Q: Which surface of the target, a Nudix hydrolase domain-containing protein, does this 71-residue minibinder cover?

Target: MQLITEIVHPELKSKQGRVFRRHAARGIVMRGEQILLLFTERYNDFSFPGGGLDAGEDIIVGLKRELEEETGAREIRVLQHYGYIEEYRPYWKPEYDLMHMTSHFYVCEVASQLEPVKMESHEIANGMRPVWINLHEAITHNEAVMQRHESSMGQSILRETYMLRKVASELLIPISL

Starting binder: QDFKKLSIEEQVEVLKKMKEKNPEVLAKEGVTSLTMNAMIQFVAKGDPDDEDEIEEFYTFVENLMQKIEQQ

The two are predicted to dock like this:
């Protein structure tokens, strides 16, 4: 298990106190230069499919559940644990002082055809949809959102864009000189 | 009435006014200035990973609004 990076959100004053801990699993699903991502209209960003684990849920079971629900992916084969990102940020529940999120990334293969998604009401309201997109285009899009400081910009865009860049440098194209 | 039906900008304004005008009620509920700032960030910045909490958050805000009105 490899730590990829640690993100301490600038709004956070201290990493001390009562910590709300979340665990998430996310899929890296590539076909050549194309990658399977979620586009969310509310945030105007691309993100890796996946999400928070249910209490007591096996991480691979949770990953496959989220991928099936959000993208319609089927025949999901988890190839390797790519790494994880640690995040620390303020949290809104008054019984906690901060949130600590661990996001695990897995390289996966899926069936050639996606099935219809089973999105929750808030996902539909936010305009979330799965897309196959060129990895460099997704990076450029998210970087432009961050550069413009869009008011709708989500808190996760920094983590997701960091990971997209790392995937591009390590998994997409080997250097050939 | 319905906090969740407000725009993001309106929700932020409601929370800012709540923080400014009701420090004693908020303190009784354990809601500090830091908690209010985190609530404002939760609305203003959003995060796909937090969306499973959004209904719980709305309920929490609406309960605070109700307690303020009962003052």
């Amino acid at each position: 298990m490899q730590l990829i990076t640690e993100i301490v959100h600038p709004e956070l004053k201290s990493k001390q106190g009562r910590v709300f801990r979340r665990h998430a699993a996310r899929g890296i699903v590539m076909r050549g230069e194309q990658i399977l991502l979620l586009f969310t209209e509310r945030y105007n960003d691309f993100s890796f499919p996946g999400g928070g684990l249910d209490a007591g849920e096996d991480i691979i079971v949770g990953l496959k559940r989220e991928l099936e629900e959000e993208t319609g992916a089927r025949e999901i084969r988890v190839l390797q644990h790519y790494g994880y990102i640690e995040e620390y940020r303020p949290y809104w529940k008054p019984e906690y002082d901060l949130m600590h999120m661990t996001s695990h990334f897995y390289v996966c293969e899926v069936a050639s055809q996606l099935e219809p998604v089973k999105m929750e009401s808030h996902e539909i309201a936010n305009g979330m949809r799965p897309v196959w997109i060129n990895l460099h285009e997704a990076i450029t899009h998210n970087e432009a959102v961050m550069q413009r400081h869009e008011s709708s910009m989500g808190q996760s865009i920094l983590r997701e864009t960091y990971m997209l860049r790392k995937v591009a440098s390590e998994l997409l194209i080997p250097i050939s000189l | 009435q319905d906090f969740k039906k407000l725009s993001i900008e309106e929700q932020v304004e409601v929370l800012k006014k709540m923080k400014e005008k009701n420090p004693e009620v908020l303190a009784k509920e354990g809601v500090t200035s830091l908690t209010m700032n985190a609530m404002i960030q939760f609305v203003a910045k959003g995060d796909p990973d937090d969306e499973d909490e959004i209904e719980e958050f709305y309920t929490f805000v609406e309960n605070l609004m109700q307690k303020i009105e009962q003052q």

A: Mostly loops, including an aromatic patch at target Y91 and W92, with target R22, R89, H122 and Q155 also in reach. The binder meets them mainly through helices 3 and 4 and the loop between. Structures and binding effects alike are computed estimates, untested by experiment.

Q: Call the best binder so far the parent. What does D47→G/E51→P do to it?

A: Predicted affinity is far lower. Binder loop residue D47 loses its salt bridge to target R89, E51 in helix 4 loses hydrogen bonds to target Y43 and N126, and the pose shifts. Neither replacement keeps a steady contact, probably because neither has a polar side chain.

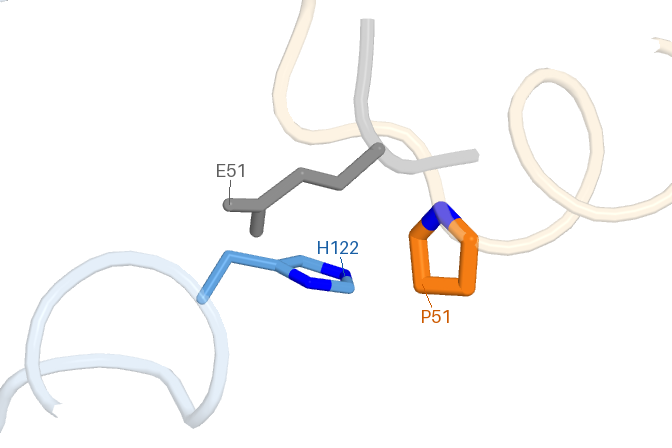
E51→P near target H122, with the old binder overlaid on the new pose, the old side chain gray, the new orange and the target blue. Throughout, dashed lines are the polar contacts of just the one model drawn; the description keeps to bonds found in a majority of the models.

Q: What about A38→V/K45→H in helix 3?

A: Computed binding goes up, and this mutant becomes the parent. Valine keeps alanine's contacts with target P90 and Y91 and also reaches W92. Where lysine rested against target Q155, histidine hydrogen-bonds to the M153 backbone and pairs its own backbone with that of Q155. Either edit could account for the gain.

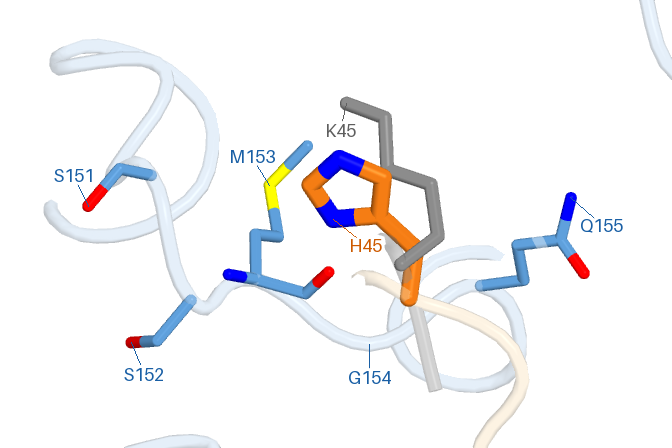
K45→H beside target S151 through Q155.

Q: And T35→N/D47→G?

A: Predicted affinity increases, so both edits carry forward. In helix 3, threonine only grazed target W92, whereas the longer asparagine hydrogen-bonds to the Y91 backbone and lies against W92 and P94. Glycine gives up the bond that aspartate made to target S156 in this parent, but may let the loop settle differently. Its presence here suggests proline was the larger problem earlier.

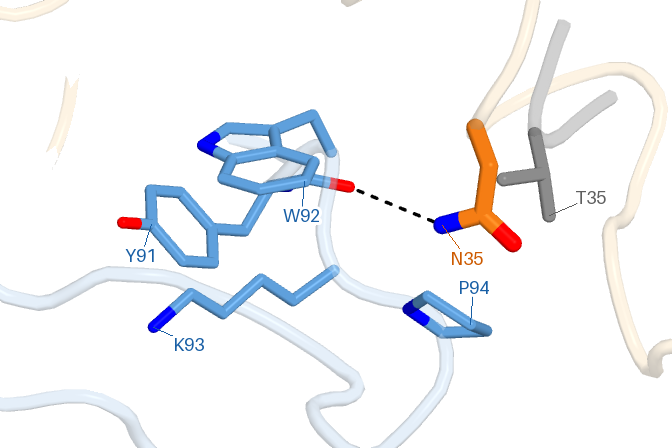
T35→N beside target Y91 through P94.

Q: How does D50→E/F57→W fare?

A: Predicted affinity decreases. Binder loop residue D50 only brushed target H122; glutamate reaches a salt bridge with target R22 but also approaches target D54 and E66, where repulsion may outweigh it. Tryptophan in helix 4 contacts target W92 as phenylalanine did, gaining no new partner for its bulk.

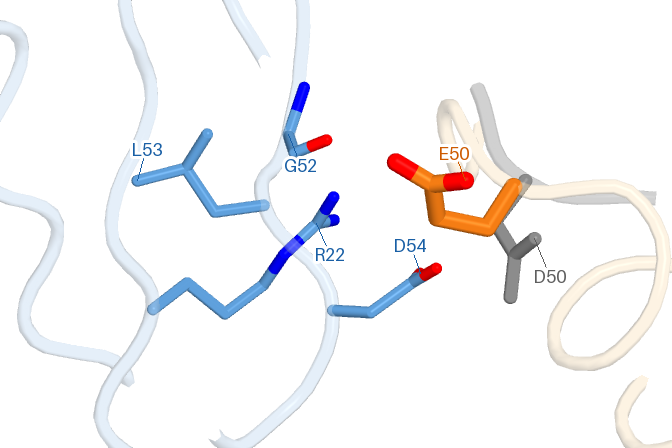
D50→E with target R22, G52, L53 and D54.

Q: What happens with L34→M/D49→A?

A: Computed binding is about the same, and the parent stays. Methionine in helix 3 keeps leucine's contact with target P90 and adds E11, while the loop loses a backbone hydrogen bond to target H122 at the alanine. These changes may cancel, or both may matter little.

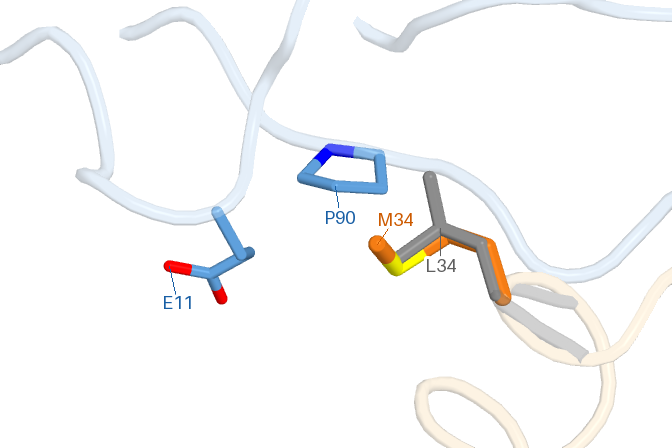
L34→M with target E11 and P90.

Q: And F42→Q/E51→S?

A: Computed binding goes down. Glutamine in helix 3 still touches target W92, though without an aromatic ring. Serine keeps contact with target H122 but loses glutamate's hydrogen bonds to S121 and H122. This mutant cannot separate the two effects.

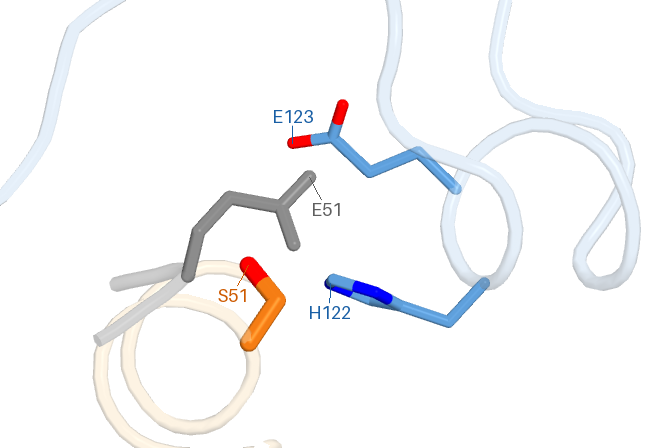
E51→S near target H122 and E123, with the old binder overlaid on the new pose.

Q: What does N35→D/P48→A do?

A: It leaves predicted affinity essentially unchanged. Aspartate retains contact with target P94 but loses asparagine's hydrogen bond to Y91. Binder position 48 hardly meets the target as either proline or alanine. A new backbone bond from binder G47 to target R89 may compensate.

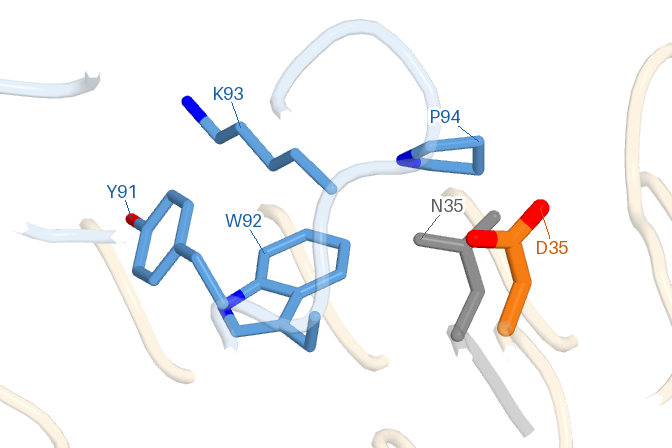
N35→D beside target Y91 through P94.

Q: How about F42→D/P48→I?

A: Predicted affinity is higher, making this the parent. Aspartate trades phenylalanine's packing against target W92 for a salt bridge with R89 and a hydrogen bond to Q155. In the loop, isoleucine rests on target W92, which proline scarcely reached. The pair may be complementary, one adding polar bonds while the other keeps the ring covered.

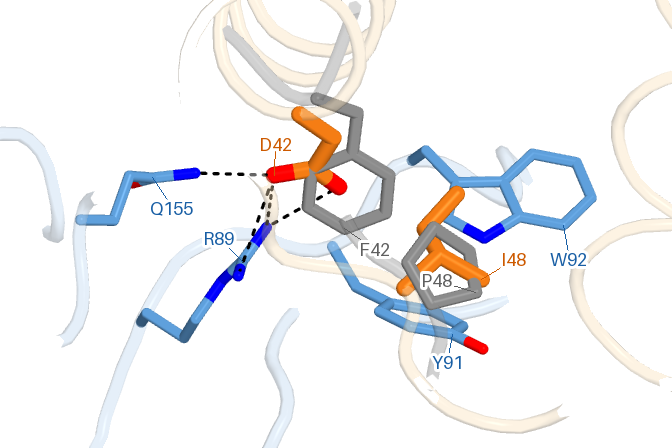
F42→D/P48→I with target R89, Y91, W92 and Q155.

Q: And V38→Y/E56→N?

A: Predicted affinity decreases sharply. Valine fitted against target P90, Y91 and W92; tyrosine keeps only P90, probably being too large, and binder N35 loses its bond to target Y91. In helix 4, neutral asparagine also forfeits glutamate's salt bridge to target K93.

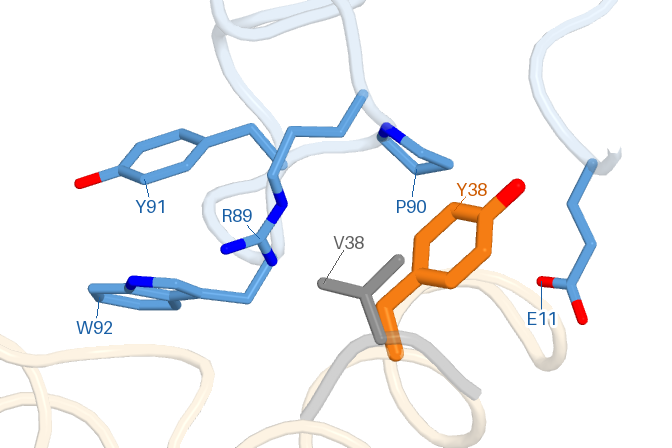
V38→Y with target E11 and R89 through W92.

Q: What comes of N35→Q/H45→F?

A: Computed binding goes down steeply. Glutamine, one carbon longer than asparagine, misses the target Y91 backbone. Phenylalanine touches target S152 but loses both hydrogen bonds that histidine made to M153 and Q155. Releasing two target loops together plausibly explains the drop.

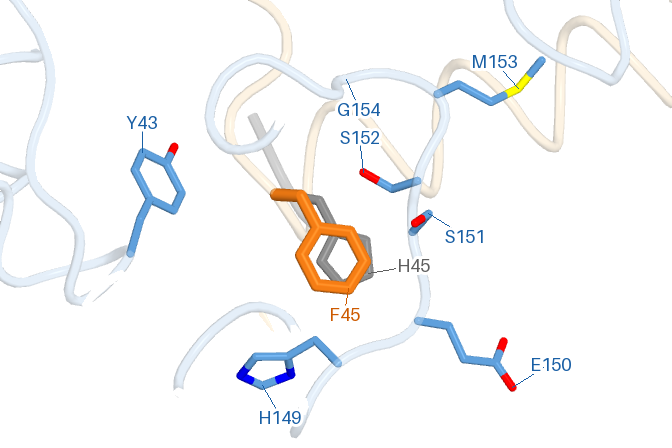
H45→F with target Y43 and H149 through G154.

Q: What about G30→S/E56→D?

A: Predicted affinity holds steady. Binder loop position 30 only skims target P94 either way. Aspartate at 56 preserves the salt bridge to target K93 and touches W92, suggesting that the shorter acid is sufficient.

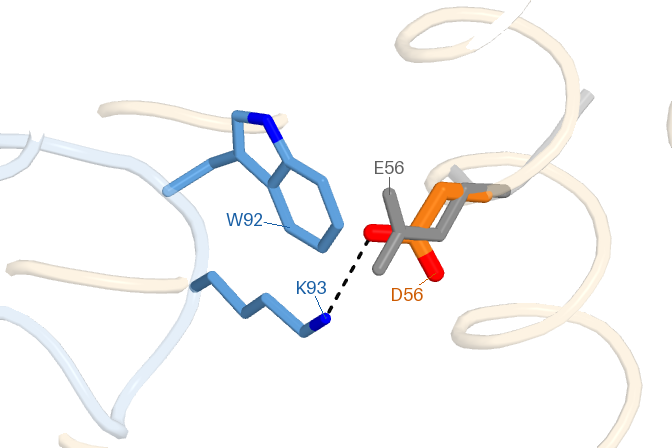
E56→D with target W92 and K93.

Q: And Q41→E/E53→L?

A: There is little change in computed binding. Position 41 in helix 3 largely lets go of target Q155. In helix 4, leucine gives up glutamate's salt bridge to target R22 and hydrogen bonds to Y91 and W92, lying against F20 and R22 instead. That packing, and a new salt bridge from binder D49 to target R22, may offset the losses.

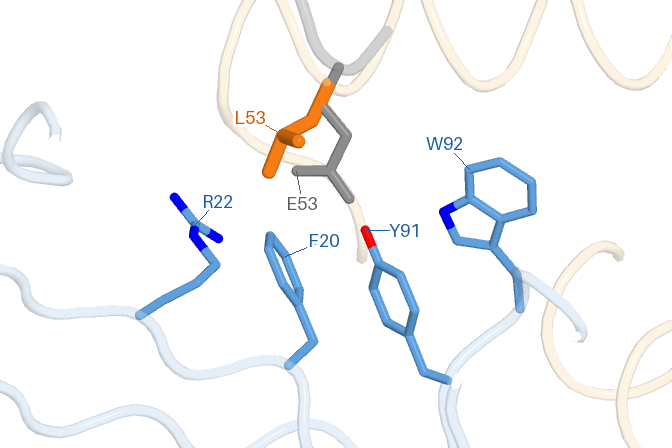
E53→L with target F20, R22, Y91 and W92.

Q: How does Q41→M/E51→S compare?

A: Predicted affinity is similar to the parent's. Methionine lies against target Q155 as glutamine did. Serine loses the hydrogen bonds to target H122 but makes one to E120, replacing a close approach of two negative charges, which may be an even trade.

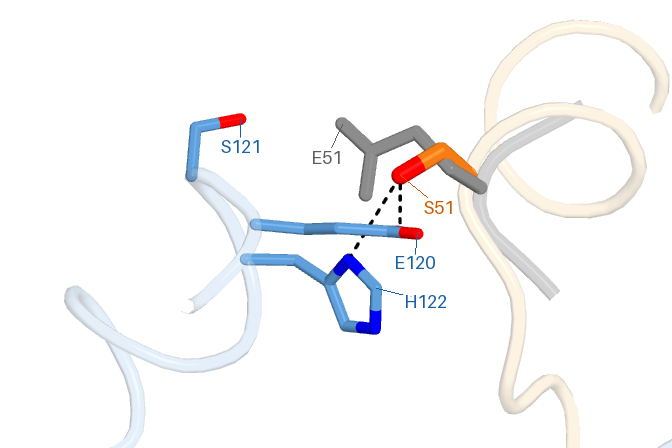
E51→S with target E120, S121 and H122.

Q: What if the pairing is E51→S/E56→D?

A: Computed binding again stays level. Serine bonds to target E120 instead of H122, and aspartate holds target K93. Serine's tolerance here points toward F42→Q in the earlier loss, although that parent differed and serine made no bond to target E120 there.

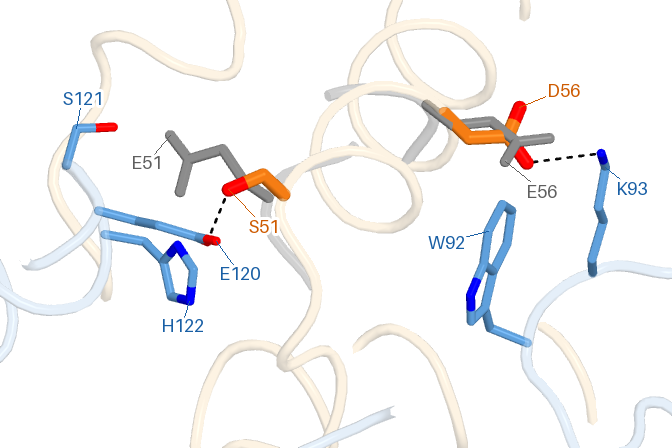
E51→S/E56→D with target W92, K93 and E120 through H122.

Q: And D49→T/F57→W?

A: This mutant has lower predicted affinity. The edited positions don't explain it: threonine keeps the backbone bond to target H122, and tryptophan still meets W92. Elsewhere, binder D42 loses its bonds to target R89 and Q155. Both mutants containing F57→W fare worse, which casts suspicion on the larger ring without isolating it.

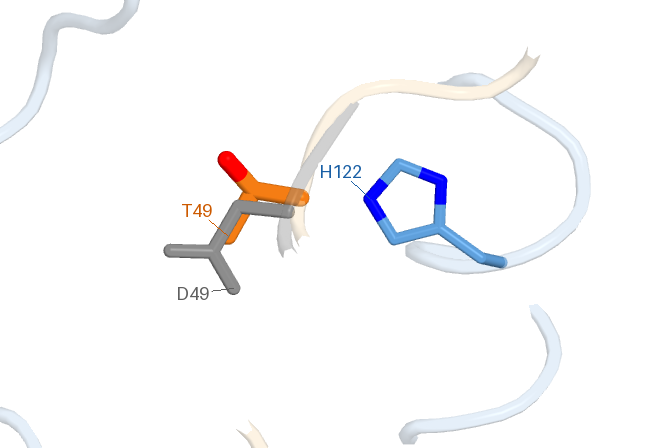
D49→T with target H122.

Q: What does D42→M/H45→K do?

A: Predicted affinity decreases. Methionine settles against target W92 but cannot replace aspartate's bonds to R89 and Q155. Lysine keeps the backbone pairing with target Q155 while losing histidine's bond to M153. Binder I48 also comes off target W92, so several losses may contribute.

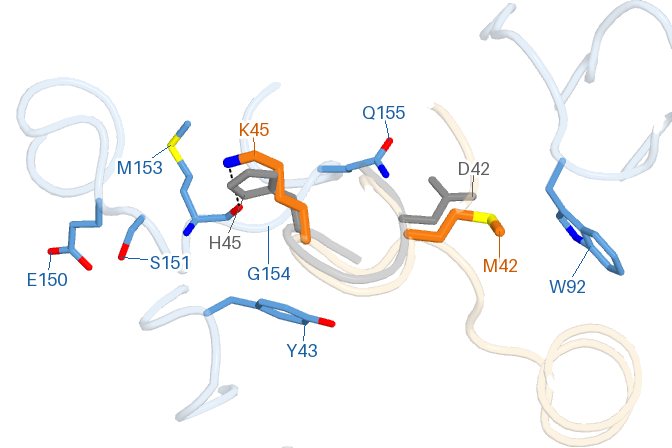
D42→M/H45→K with target residues including W92, M153, G154 and Q155.

Q: Which design is best overall?

A: The parent carrying T35→N/A38→V/F42→D/K45→H/D47→G/P48→I, with a confidently modelled interface and far higher predicted affinity than the start.

Its sequence: QDFKKLSIEEQVEVLKKMKEKNPEVLAKEGVTSLNMNVMIQDVAHGGIDDEDEIEEFYTFVENLMQKIEQQ

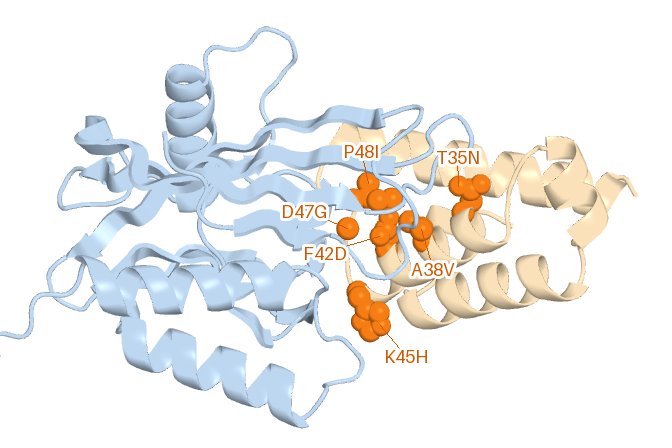
The whole final complex, target pale blue and binder pale orange, with side chains changed from the start as orange spheres.

Q: So what does this target want from a binder?

A: The predictions favor close-fitting nonpolar side chains around target P90 through P94, supplied by binder V38, M39, I48, F57 and F60. Around these they favor matched polar groups: binder D42 for target R89 and Q155, binder H45 for the target M153 backbone, a short polar residue at binder 35, and an acid at binder 56 for target K93. Since edits come in pairs, individual credit remains an inference.

Binder positions 41, 51 and 53 appear more forgiving. The predictions argue against larger rings at binder 38 or 57, proline at 51, phenylalanine at 45, and a longer acid at 50 that approaches the target's own acidic residues.